The site on this thioredoxin from a Clostridiales bacterium poses a mixed chemical problem: exposed hydrophobic side chains lie among charged residues and open stretches of backbone. A binder has to cover the greasy surface while satisfying the polar groups it takes away from water.

Target sequence: MLKHLEREDNLGEIKKGKKVLVDYFATWCMPCKMLSPILEEVAEADKEVTIVKVDIDEFEQEAVMAGIRSVPTLVYYKDGKEAKRVSGVHTKEEILEIINKY

Starting nanobody (VHH) sequence: QVQLVESGGGLVQAGGSLRLSCAASGLTFSINTMGWFRQAPGKEREFVAAIRSDGSTNYADSVKGRFTISRDNSKNTQYLQMNSLKPEDTAVYYCAATRPRSRSFEGIYAYWGQGTQVTVSS

A model of the two together, with the target as the first chain:
């Protein structure tokens, strides 16, 4: 599943899921736009992962408190614990490796 | 200009404790969020902890329950109490702070200290 974080959502609760990939992005960020269709492909390839896209302009506090320094940044949570974070554009295969390795 | 200066690093045995401090000077604005990042040799700088001006905190999972971040807003100073230290906590620890709202992402953590070495021997 892939969704955008909305104001009524609780990102802290979402992160407690079994396999959760958080994409911190911005609408003005061209590498983020390149990453977006790749994340759609990842969501199709792995039906167990929940992908949550977080717009840092709408959710600045969440990004700051997560220690996000650049966009795009992907943070992978396994069973509620941060397992890996990577920045920049990544291939579908690289992302699948992250969410299957950790 | 804005300067962040860390202190309190050093050598400690595993299981021991250290308290890091970071003082901000040269400010013309209130800092909303301060944080700590760390970098081991050959590794990327990683998030450790952050604290907002309202006192709310967040921690990396690897340090939860062992590290406590706090701040004194009147002094623009933050502290990181590090307990139950492990060899894998060995790194240069960097203080970081946000600046006033910006349309660009560079405003998230715009200010950085020079770093203080923490070494945990086994």
């Amino acid at each position: 599943m892939l969704k955008h974080l909305e104001r009524e959502d609780n990102l802290g609760e979402i992160k407690k899921g079994k396999k959760v990939l958080v994409d911190y992005f911005a609408t003005w960020c061209m590498p983020c736009k390149m990453l977006s269709p790749i994340l759609e492909e990842v969501a199709e390839a792995d039906k167990e992962v929940t992908i949550v896209k977080v717009d840092i302009d709408e959710f600045e506090q969440e990004a700051v408190m997560a220690g996000i320094r650049s966009v795009p940044t992907l943070v992978y949570y396994k069973d509620g614990k941060e397992a890996k974070r990577v920045s920049g554009v990544h291939t579908k295969e690289e992302i699948l490796e992250i969410i299957n390795k950790y | 200009q804005v300067q962040l200066v860390e202190s309190g690093g050093g050598l400690v045995q595993a299981g021991g404790s250290l308290r890091l401090s970071c003082a901000a000077s040269g400010l013309t604005f209130s800092i909303n969020t301060m944080g700590w990042f760390r970098q081991a040799p050959g590794k990327e700088r990683e998030f450790v902890a952050a604290i907002r001006s309202d006192g709310s905190t967040n921690y990396a999972d690897s340090v939860k329950g062992r590290f406590t971040i706090s701040r004194d807003n009147s002094k623009n100073t933050q502290y990181l109490q590090m307990n139950s230290l492990k060899p894998e906590d060995t790194a240069v620890y960097y203080c970081a702070a946000t600046r006033p709202r910006s349309r660009s992402f560079e405003g998230i953590y715009a200010y950085w200290g020079q770093g203080t070495q923490v070494t945990v021997s086994s």

Every structure and binding outcome here is a computed prediction, with no measurement behind it. Numbering runs sequentially along each chain and follows no antibody scheme.

At the start, binder T33, T98, I108 and Y109 gather around target V64, while CDR2 covers target M65. Binder F105 rests against target W28 and I56, and framework aromatics lie over target A66, G67 and R69. All substitutions are in the binder, and each trial is made from the parent, the best design at that point.

## Trial 1: CDR2 and late CDR3

With N to D at position 58, F to Y at 105, I to L at 108 and Y to E at 109, predicted affinity comes out far behind the parent's. In the parent, N58 and Y109 hydrogen-bond to the backbone of target M65 and V64, respectively. Carboxylates may suit this partly hydrophobic surface poorly, but the variant has no reliable pose and no substitution is isolated.

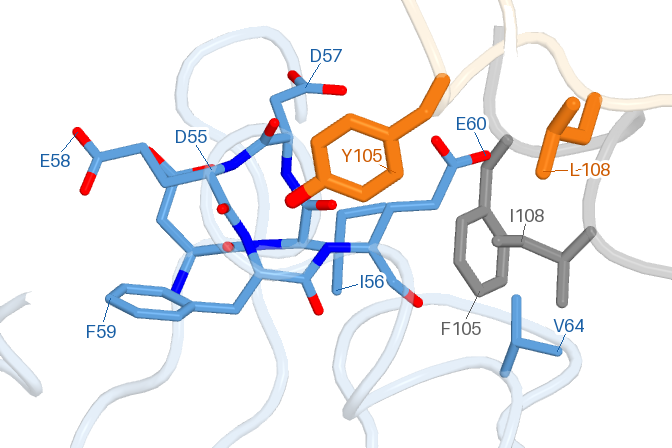
F to Y at 105 and I to L at 108 are overlaid on the parent's pose near target I56, E60 and V64, with old side chains gray, new ones orange and target residues blue. In every panel, a dashed line is a polar contact in that particular model; the description keeps to bonds found in a majority of the models.

## Trial 2: Two CDR3 arginines

With R to L at position 101 and R to P at 103 in place, the binder is expected to bind far worse. These arginines only graze target E60 and W28, so their contacts do not explain the loss of a credible pose. Reduced positive charge or a proline-constrained loop could contribute.

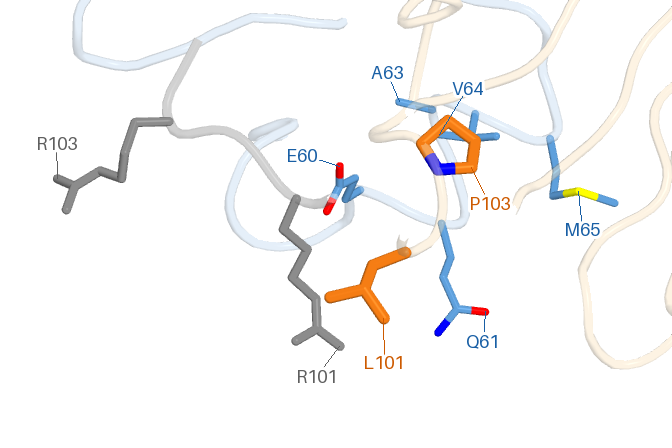
R to L at 101 and R to P at 103 are overlaid on the parent's pose near target E60, Q61 and V64.

## Trial 3: Two CDR3 aromatics

The predicted consequence of F to I at position 105 and Y to S at 109 is greatly weakened binding. The parent's rings cover target W28 and I56, and V64 and G67, respectively. Smaller side chains probably leave these surfaces less well covered, although the new contacts cannot be determined.

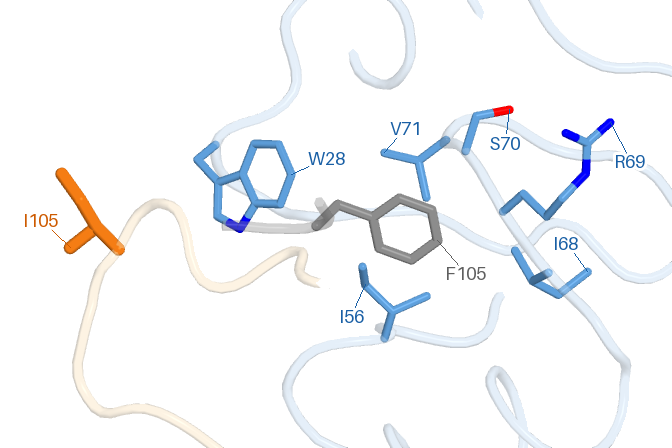
F to I at 105 is overlaid on the parent's pose near target W28 and I56.

## Trial 4: Across the CDRs

After T to S at position 33, R to N at 52, R to H at 101 and I to V at 108, modelled binding moves downward. Binder T33 and I108 both touch target V64, and each loses a carbon, while asparagine may not reach target Q61 as R52 does. With the pose uncertain, these remain possible causes only.

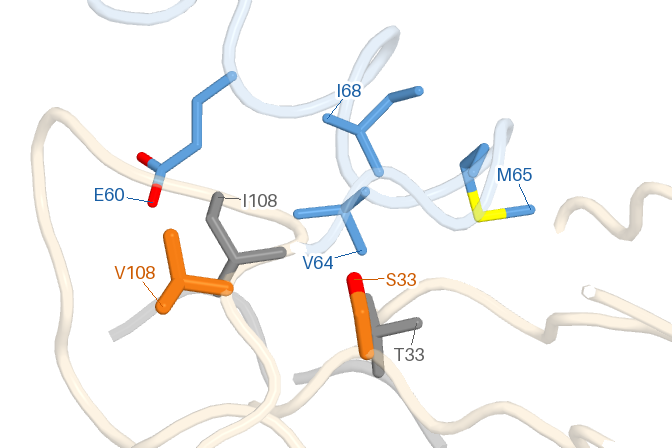
I to V at 108 and T to S at 33 are overlaid on the parent's pose near target V64 and I68.

## Trial 5: Proline and arginine in CDR3

The variant with F to P at position 105 and Y to R at 109 performs far worse than the parent in prediction. It gives up the rings lying against target W28 and V64 and finds no dependable placement. Proline may also distort the loop, and arginine may be repelled by target R69.

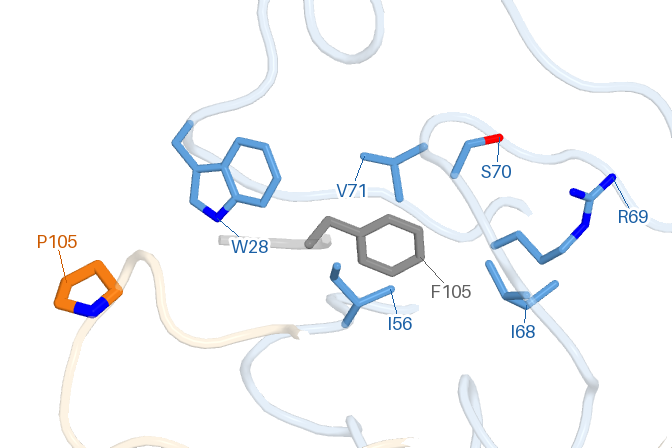
F to P at 105 is overlaid on the parent's pose near target W28 and I56.

## Trial 6: Positions 52 and 105

R to M at position 52 and F to L at 105 are predicted to leave the binder holding less tightly. Methionine cannot reproduce arginine's hydrogen bond to target Q61, and leucine offers target W28 no flat ring. Either could matter, and there is no trustworthy pose to decide between them.

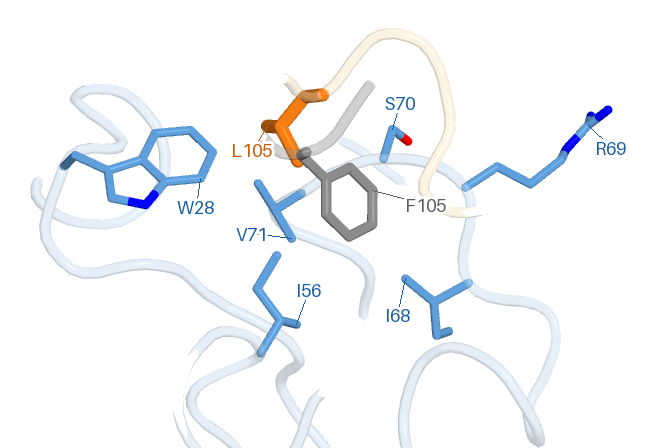
F to L at 105 is shown with target W28, I56 and I68.

## Trial 7: Positions 101 and 102

With R to G at position 101 and S to V at 102, computed affinity falls far behind the parent's. Binder R101 only brushes target E60 and S102 has no lasting contact, so the contacts offer little explanation. The variant's placement is unresolved, perhaps because glycine and a branched valine alter the loop's preferred shape.

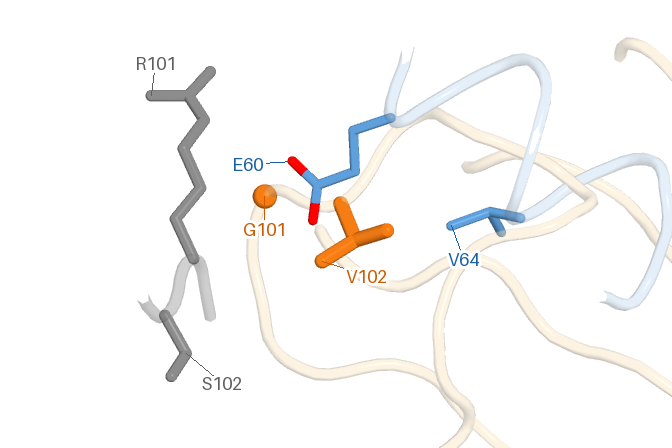
R to G at 101 and S to V at 102 are overlaid on the parent's pose near target E60 and V64.

## Trial 8: Charges in CDR2 and CDR3

With S to R at position 53, N to K at 58, F to L at 105 and E to I at 106, the binder is expected to bind worse. Binder S53 and E106 have no regular partners, whereas N58 bonds to the backbone of target M65 and F105 meets target W28 and I56. Disturbing those contacts is a plausible cause, though no clear pose emerges. The starting design remains the parent.

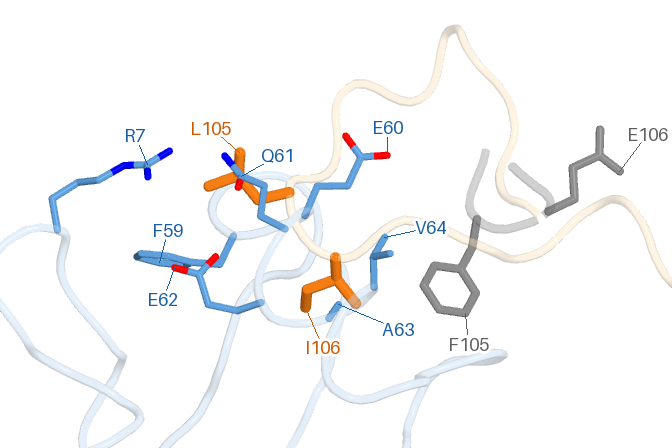
F to L at 105 and E to I at 106 are overlaid on the parent's pose near target E60, Q61 and V64.

## Trial 9: CDR1 and CDR3

The predicted consequence of F to L at position 29, S to K at 102, I to L at 108 and Y to W at 109 is greatly strengthened binding. Binder L108 keeps isoleucine's contacts with target V64 and I68 and adds E60 and A63. Binder W109 still covers target V64, packs against R69 in place of G67, and hydrogen-bonds to the backbone of I68 instead of V64.

Leucine's different branching and the broader indole, with its NH donor, seem to suit a hydrophobic patch edged by exposed backbone. Binder positions 29 and 102 make no persistent contact before or after, but their share cannot be separated. All four substitutions are carried forward.

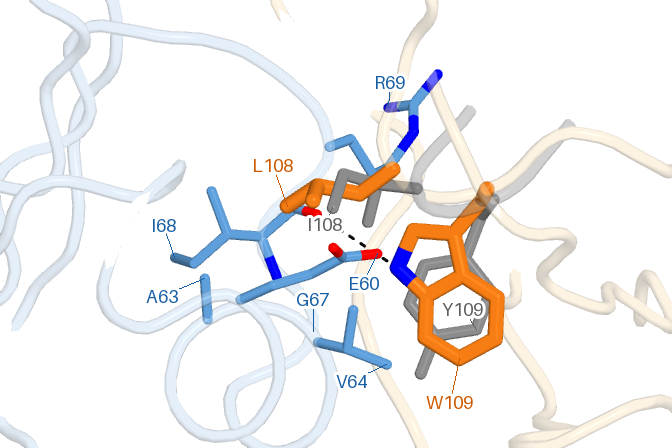
I to L at 108 and Y to W at 109 are shown with target A63, V64, I68 and R69.

## Trial 10: Positions 32 and 98

After N to Y at position 32 and T to N at 98, modelled binding moves upward. Binder N98 retains threonine's packing against target V64 and adds hydrogen bonds to E60 and Q61, as suits an amide that can both donate and accept. Binder position 32 loses its bond to target Q61, while T33 gains one.

The backbone of binder R101 also bonds to target E60, and L108 loses touch with target A63. The richer polar network probably outweighs the losses, and both substitutions are kept.

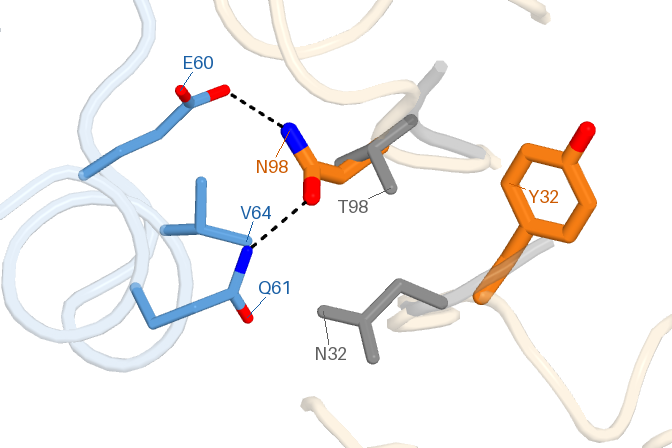
T to N at 98 and N to Y at 32 are shown with target E60, Q61 and V64.

## Trial 11: Positions 56 and 107

The variant with S to W at position 56 and G to S at 107 performs better than the parent in prediction. Binder W56 only skims target M65, as serine does, and position 107 still has no stable contact. Binder R52 also stops packing against target Q61, so the contacts do not explain the gain. Both substitutions pass into the new parent.

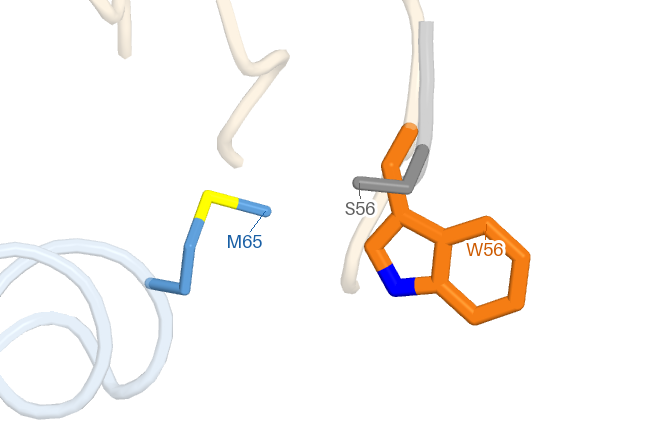
S to W at 56 is shown with target M65.

## Trial 12: Positions 33 and 108

T to K at position 33 and L to F at 108 are predicted to leave the binder holding far less tightly. In the parent, T33 bonds to target Q61 and touches V64, while L108 nestles among target I56, E60, V64 and I68. Larger side chains may overcrowd this space, though the variant cannot be placed reliably.

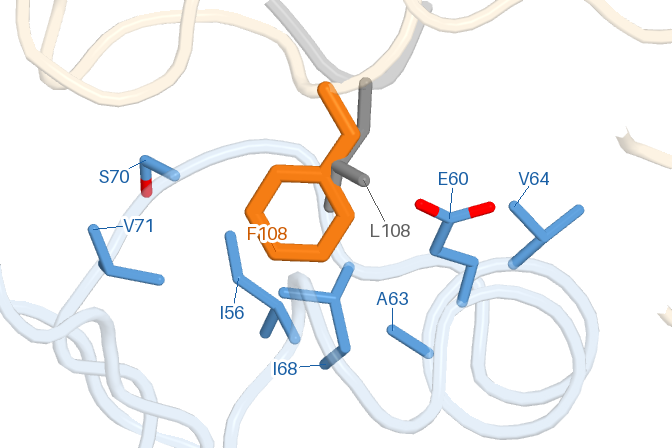
L to F at 108 is shown with target I56, E60, V64 and I68.

## Trial 13: Positions 33, 98, 99 and 104

With T to S at position 33, N to M at 98, R to Y at 99 and S to N at 104, predicted affinity comes out far behind. Methionine cannot replace the hydrogen bonds from binder N98 to target E60 and Q61. The contacts of binder T33 with target V64 and binder S104 with target W28 may suffer too, but the pose is too uncertain to tell.

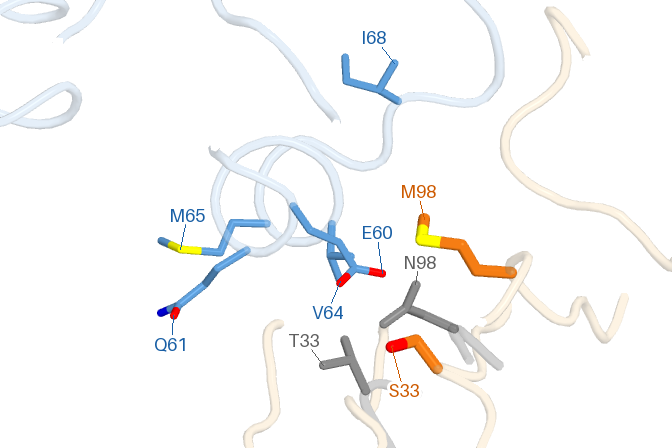
N to M at 98 and T to S at 33 are shown with target E60, Q61 and V64.

## Trial 14: Positions 98 and 100

With N to D at position 98 and P to T at 100 in place, the binder is expected to bind far worse. Binder D98 still touches target V64, but loses both hydrogen bonds and sets a negative charge beside target E60. Binder T33 loses its bond to target Q61, and position 100 its faint contact with target E60. Since aspartate matches asparagine in size, repulsion is a likely cause, although removing proline may also loosen the loop.

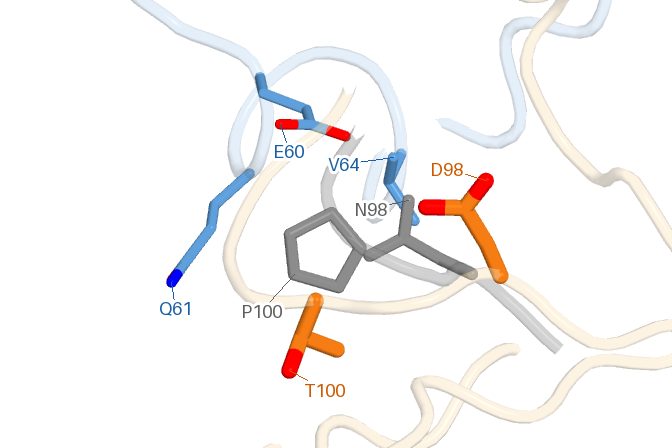
N to D at 98 and P to T at 100 are shown with target E60, Q61 and V64.

## Trial 15: Glutamate and alanine in CDR3

The computed consequence of N to E at position 98 and P to A at 100 is greatly weakened binding. The longer acid also faces target E60, and keeps neither the hydrogen bonds nor the packing against V64. Binder R101 loses its hold on target I56 and D57. Charge repulsion again fits, and is again confounded by the loss of proline.

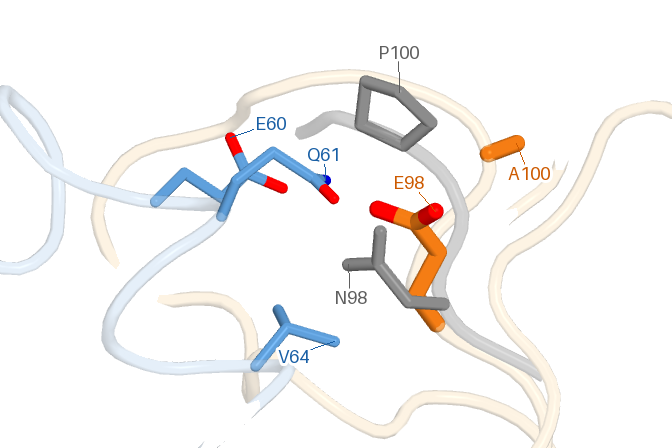
N to E at 98 and P to A at 100 are shown with target E60, Q61 and V64.

## Trial 16: Serines and basic residues

After N to K at position 58, N to S at 98, P to S at 100 and S to R at 104, modelled binding moves sharply downward. Serine at 98 may be too short to bridge target E60 and Q61. The long basic residues also replace small ones that hydrogen-bond with target M65 and W28. No convincing pose is available to distinguish these effects.

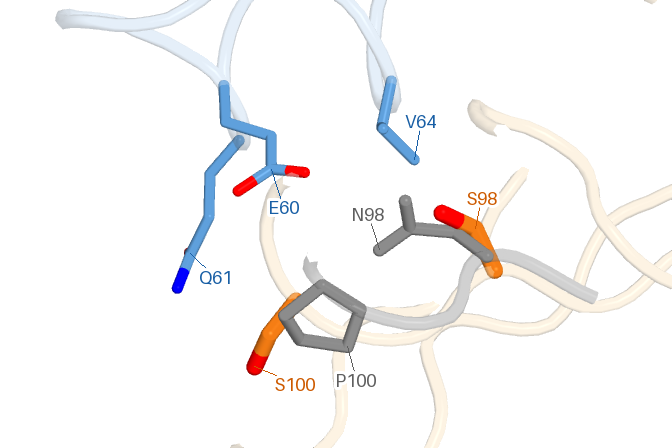
N to S at 98 and P to S at 100 are shown with target E60, Q61 and V64.

## Trial 17: Positions 99 and 105

The variant with R to H at position 99 and F to V at 105 performs worse than the parent in prediction. Position 99 stays marginal to target E60, while V105 scarcely reaches target W28, against which phenylalanine packs. Binder S107 and L108 gain bonds to the backbone of target R69, but binder R45 lets go of that residue and R101 loses its bond to target I56. The new bonds apparently do not make up for these losses.

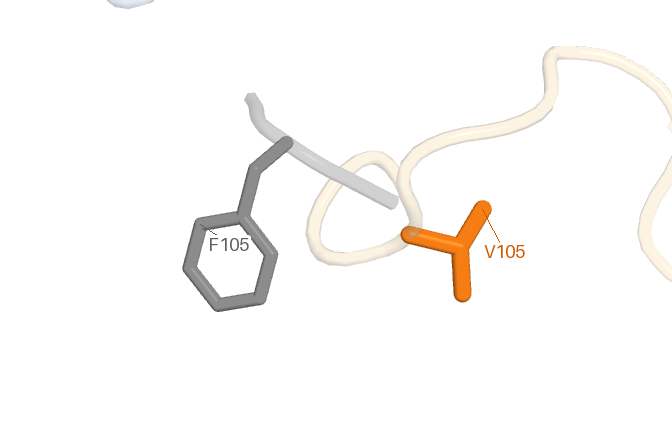
F to V at 105 is shown with the parent overlaid on the variant's pose and no target residue close enough to draw.

## Trial 18: Hydrophobic side chains

T to L at position 33, N to V at 98, S to F at 104 and L to M at 108 are predicted to leave the binder holding far less tightly. The new side chains at 33 and 98 cannot maintain the hydrogen bonds to target E60 and Q61, and phenylalanine may crowd target W28. Stranded polar groups are a plausible cost, though the binding geometry is undetermined.

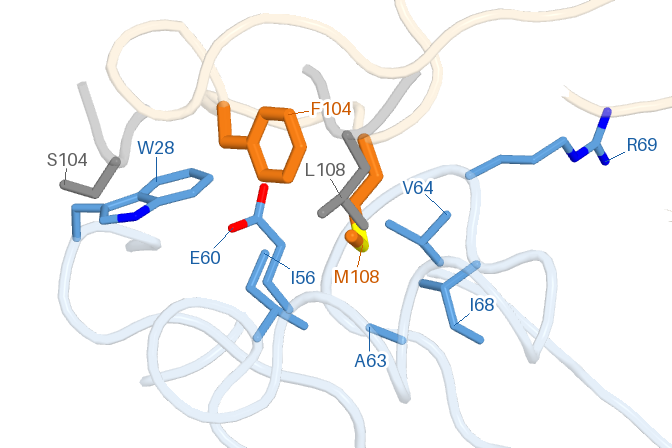
L to M at 108 and S to F at 104 are shown with target W28, I56, V64 and I68.

## Trial 19: Positions 98 and 101

With N to Q at position 98 and R to K at 101, predicted affinity comes out far behind the parent's. Binder Q98 keeps target E60 and V64 but loses Q61. In the parent, R101 forms salt bridges with target D57 and E60, packs against I56 and E60, and bonds to the I56 backbone. K101 makes no sustained contact, and binder S104 also releases target W28. Charge alone seems unable to replace arginine's broad array of donors, although the longer amide may share responsibility.

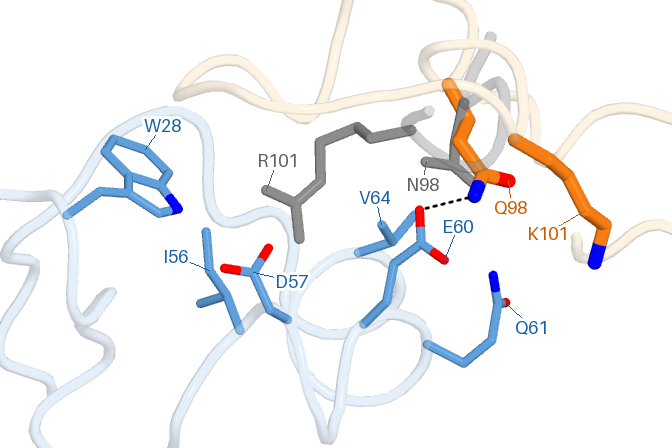
N to Q at 98 and R to K at 101 are shown with target W28, I56, D57, E60 and Q61.

## What the target asks of a binder

The best design overall comes from trial 11 and includes the substitutions of trials 9 and 10. It is predicted to bind far better than the start, with a confidently modelled interface.

Final sequence: QVQLVESGGGLVQAGGSLRLSCAASGLTLSIYTMGWFRQAPGKEREFVAAIRSDGWTNYADSVKGRFTISRDNSKNTQYLQMNSLKPEDTAVYYCAANRPRKRSFESLWAYWGQGTQVTVSS

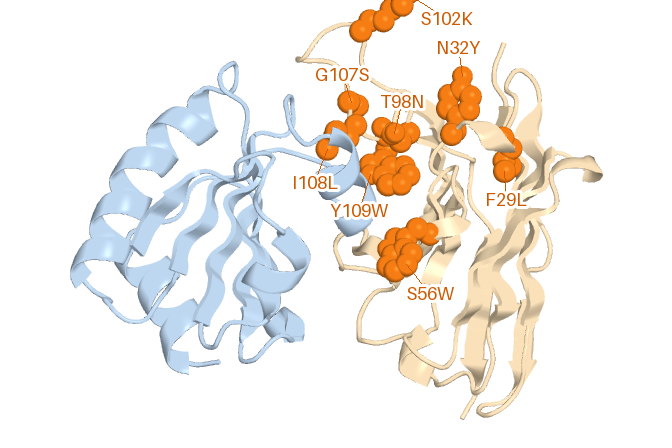
The whole final complex shows the target in pale blue and the binder in pale orange, with side chains that differ from the start as orange spheres.

The predictions favor a fitted hydrophobic cover over target V64 and I68, supplied by leucine at binder position 108 and tryptophan at 109, with an aromatic ring at 105 and a small residue at 104 against target W28. Along target D57, E60 and Q61, they favor hydrogen-bonding partners: threonine at 33, a short neutral amide at 98 and arginine at 101. Binder A50, R52 and N58 hold target M65, while framework F37, R45, F47 and W112, which are never varied, cover target A66 to R69.

The predictions disfavor acidic or hydrophobic residues at binder position 98, loss of the ring at 105, replacement of R101 or P100, and extra bulk at 33 and 108. Every trial combines substitutions, so each single-position preference is an inference. The pattern they favor overall is close nonpolar packing at the centre, bordered by donors that reach the target's acidic edge.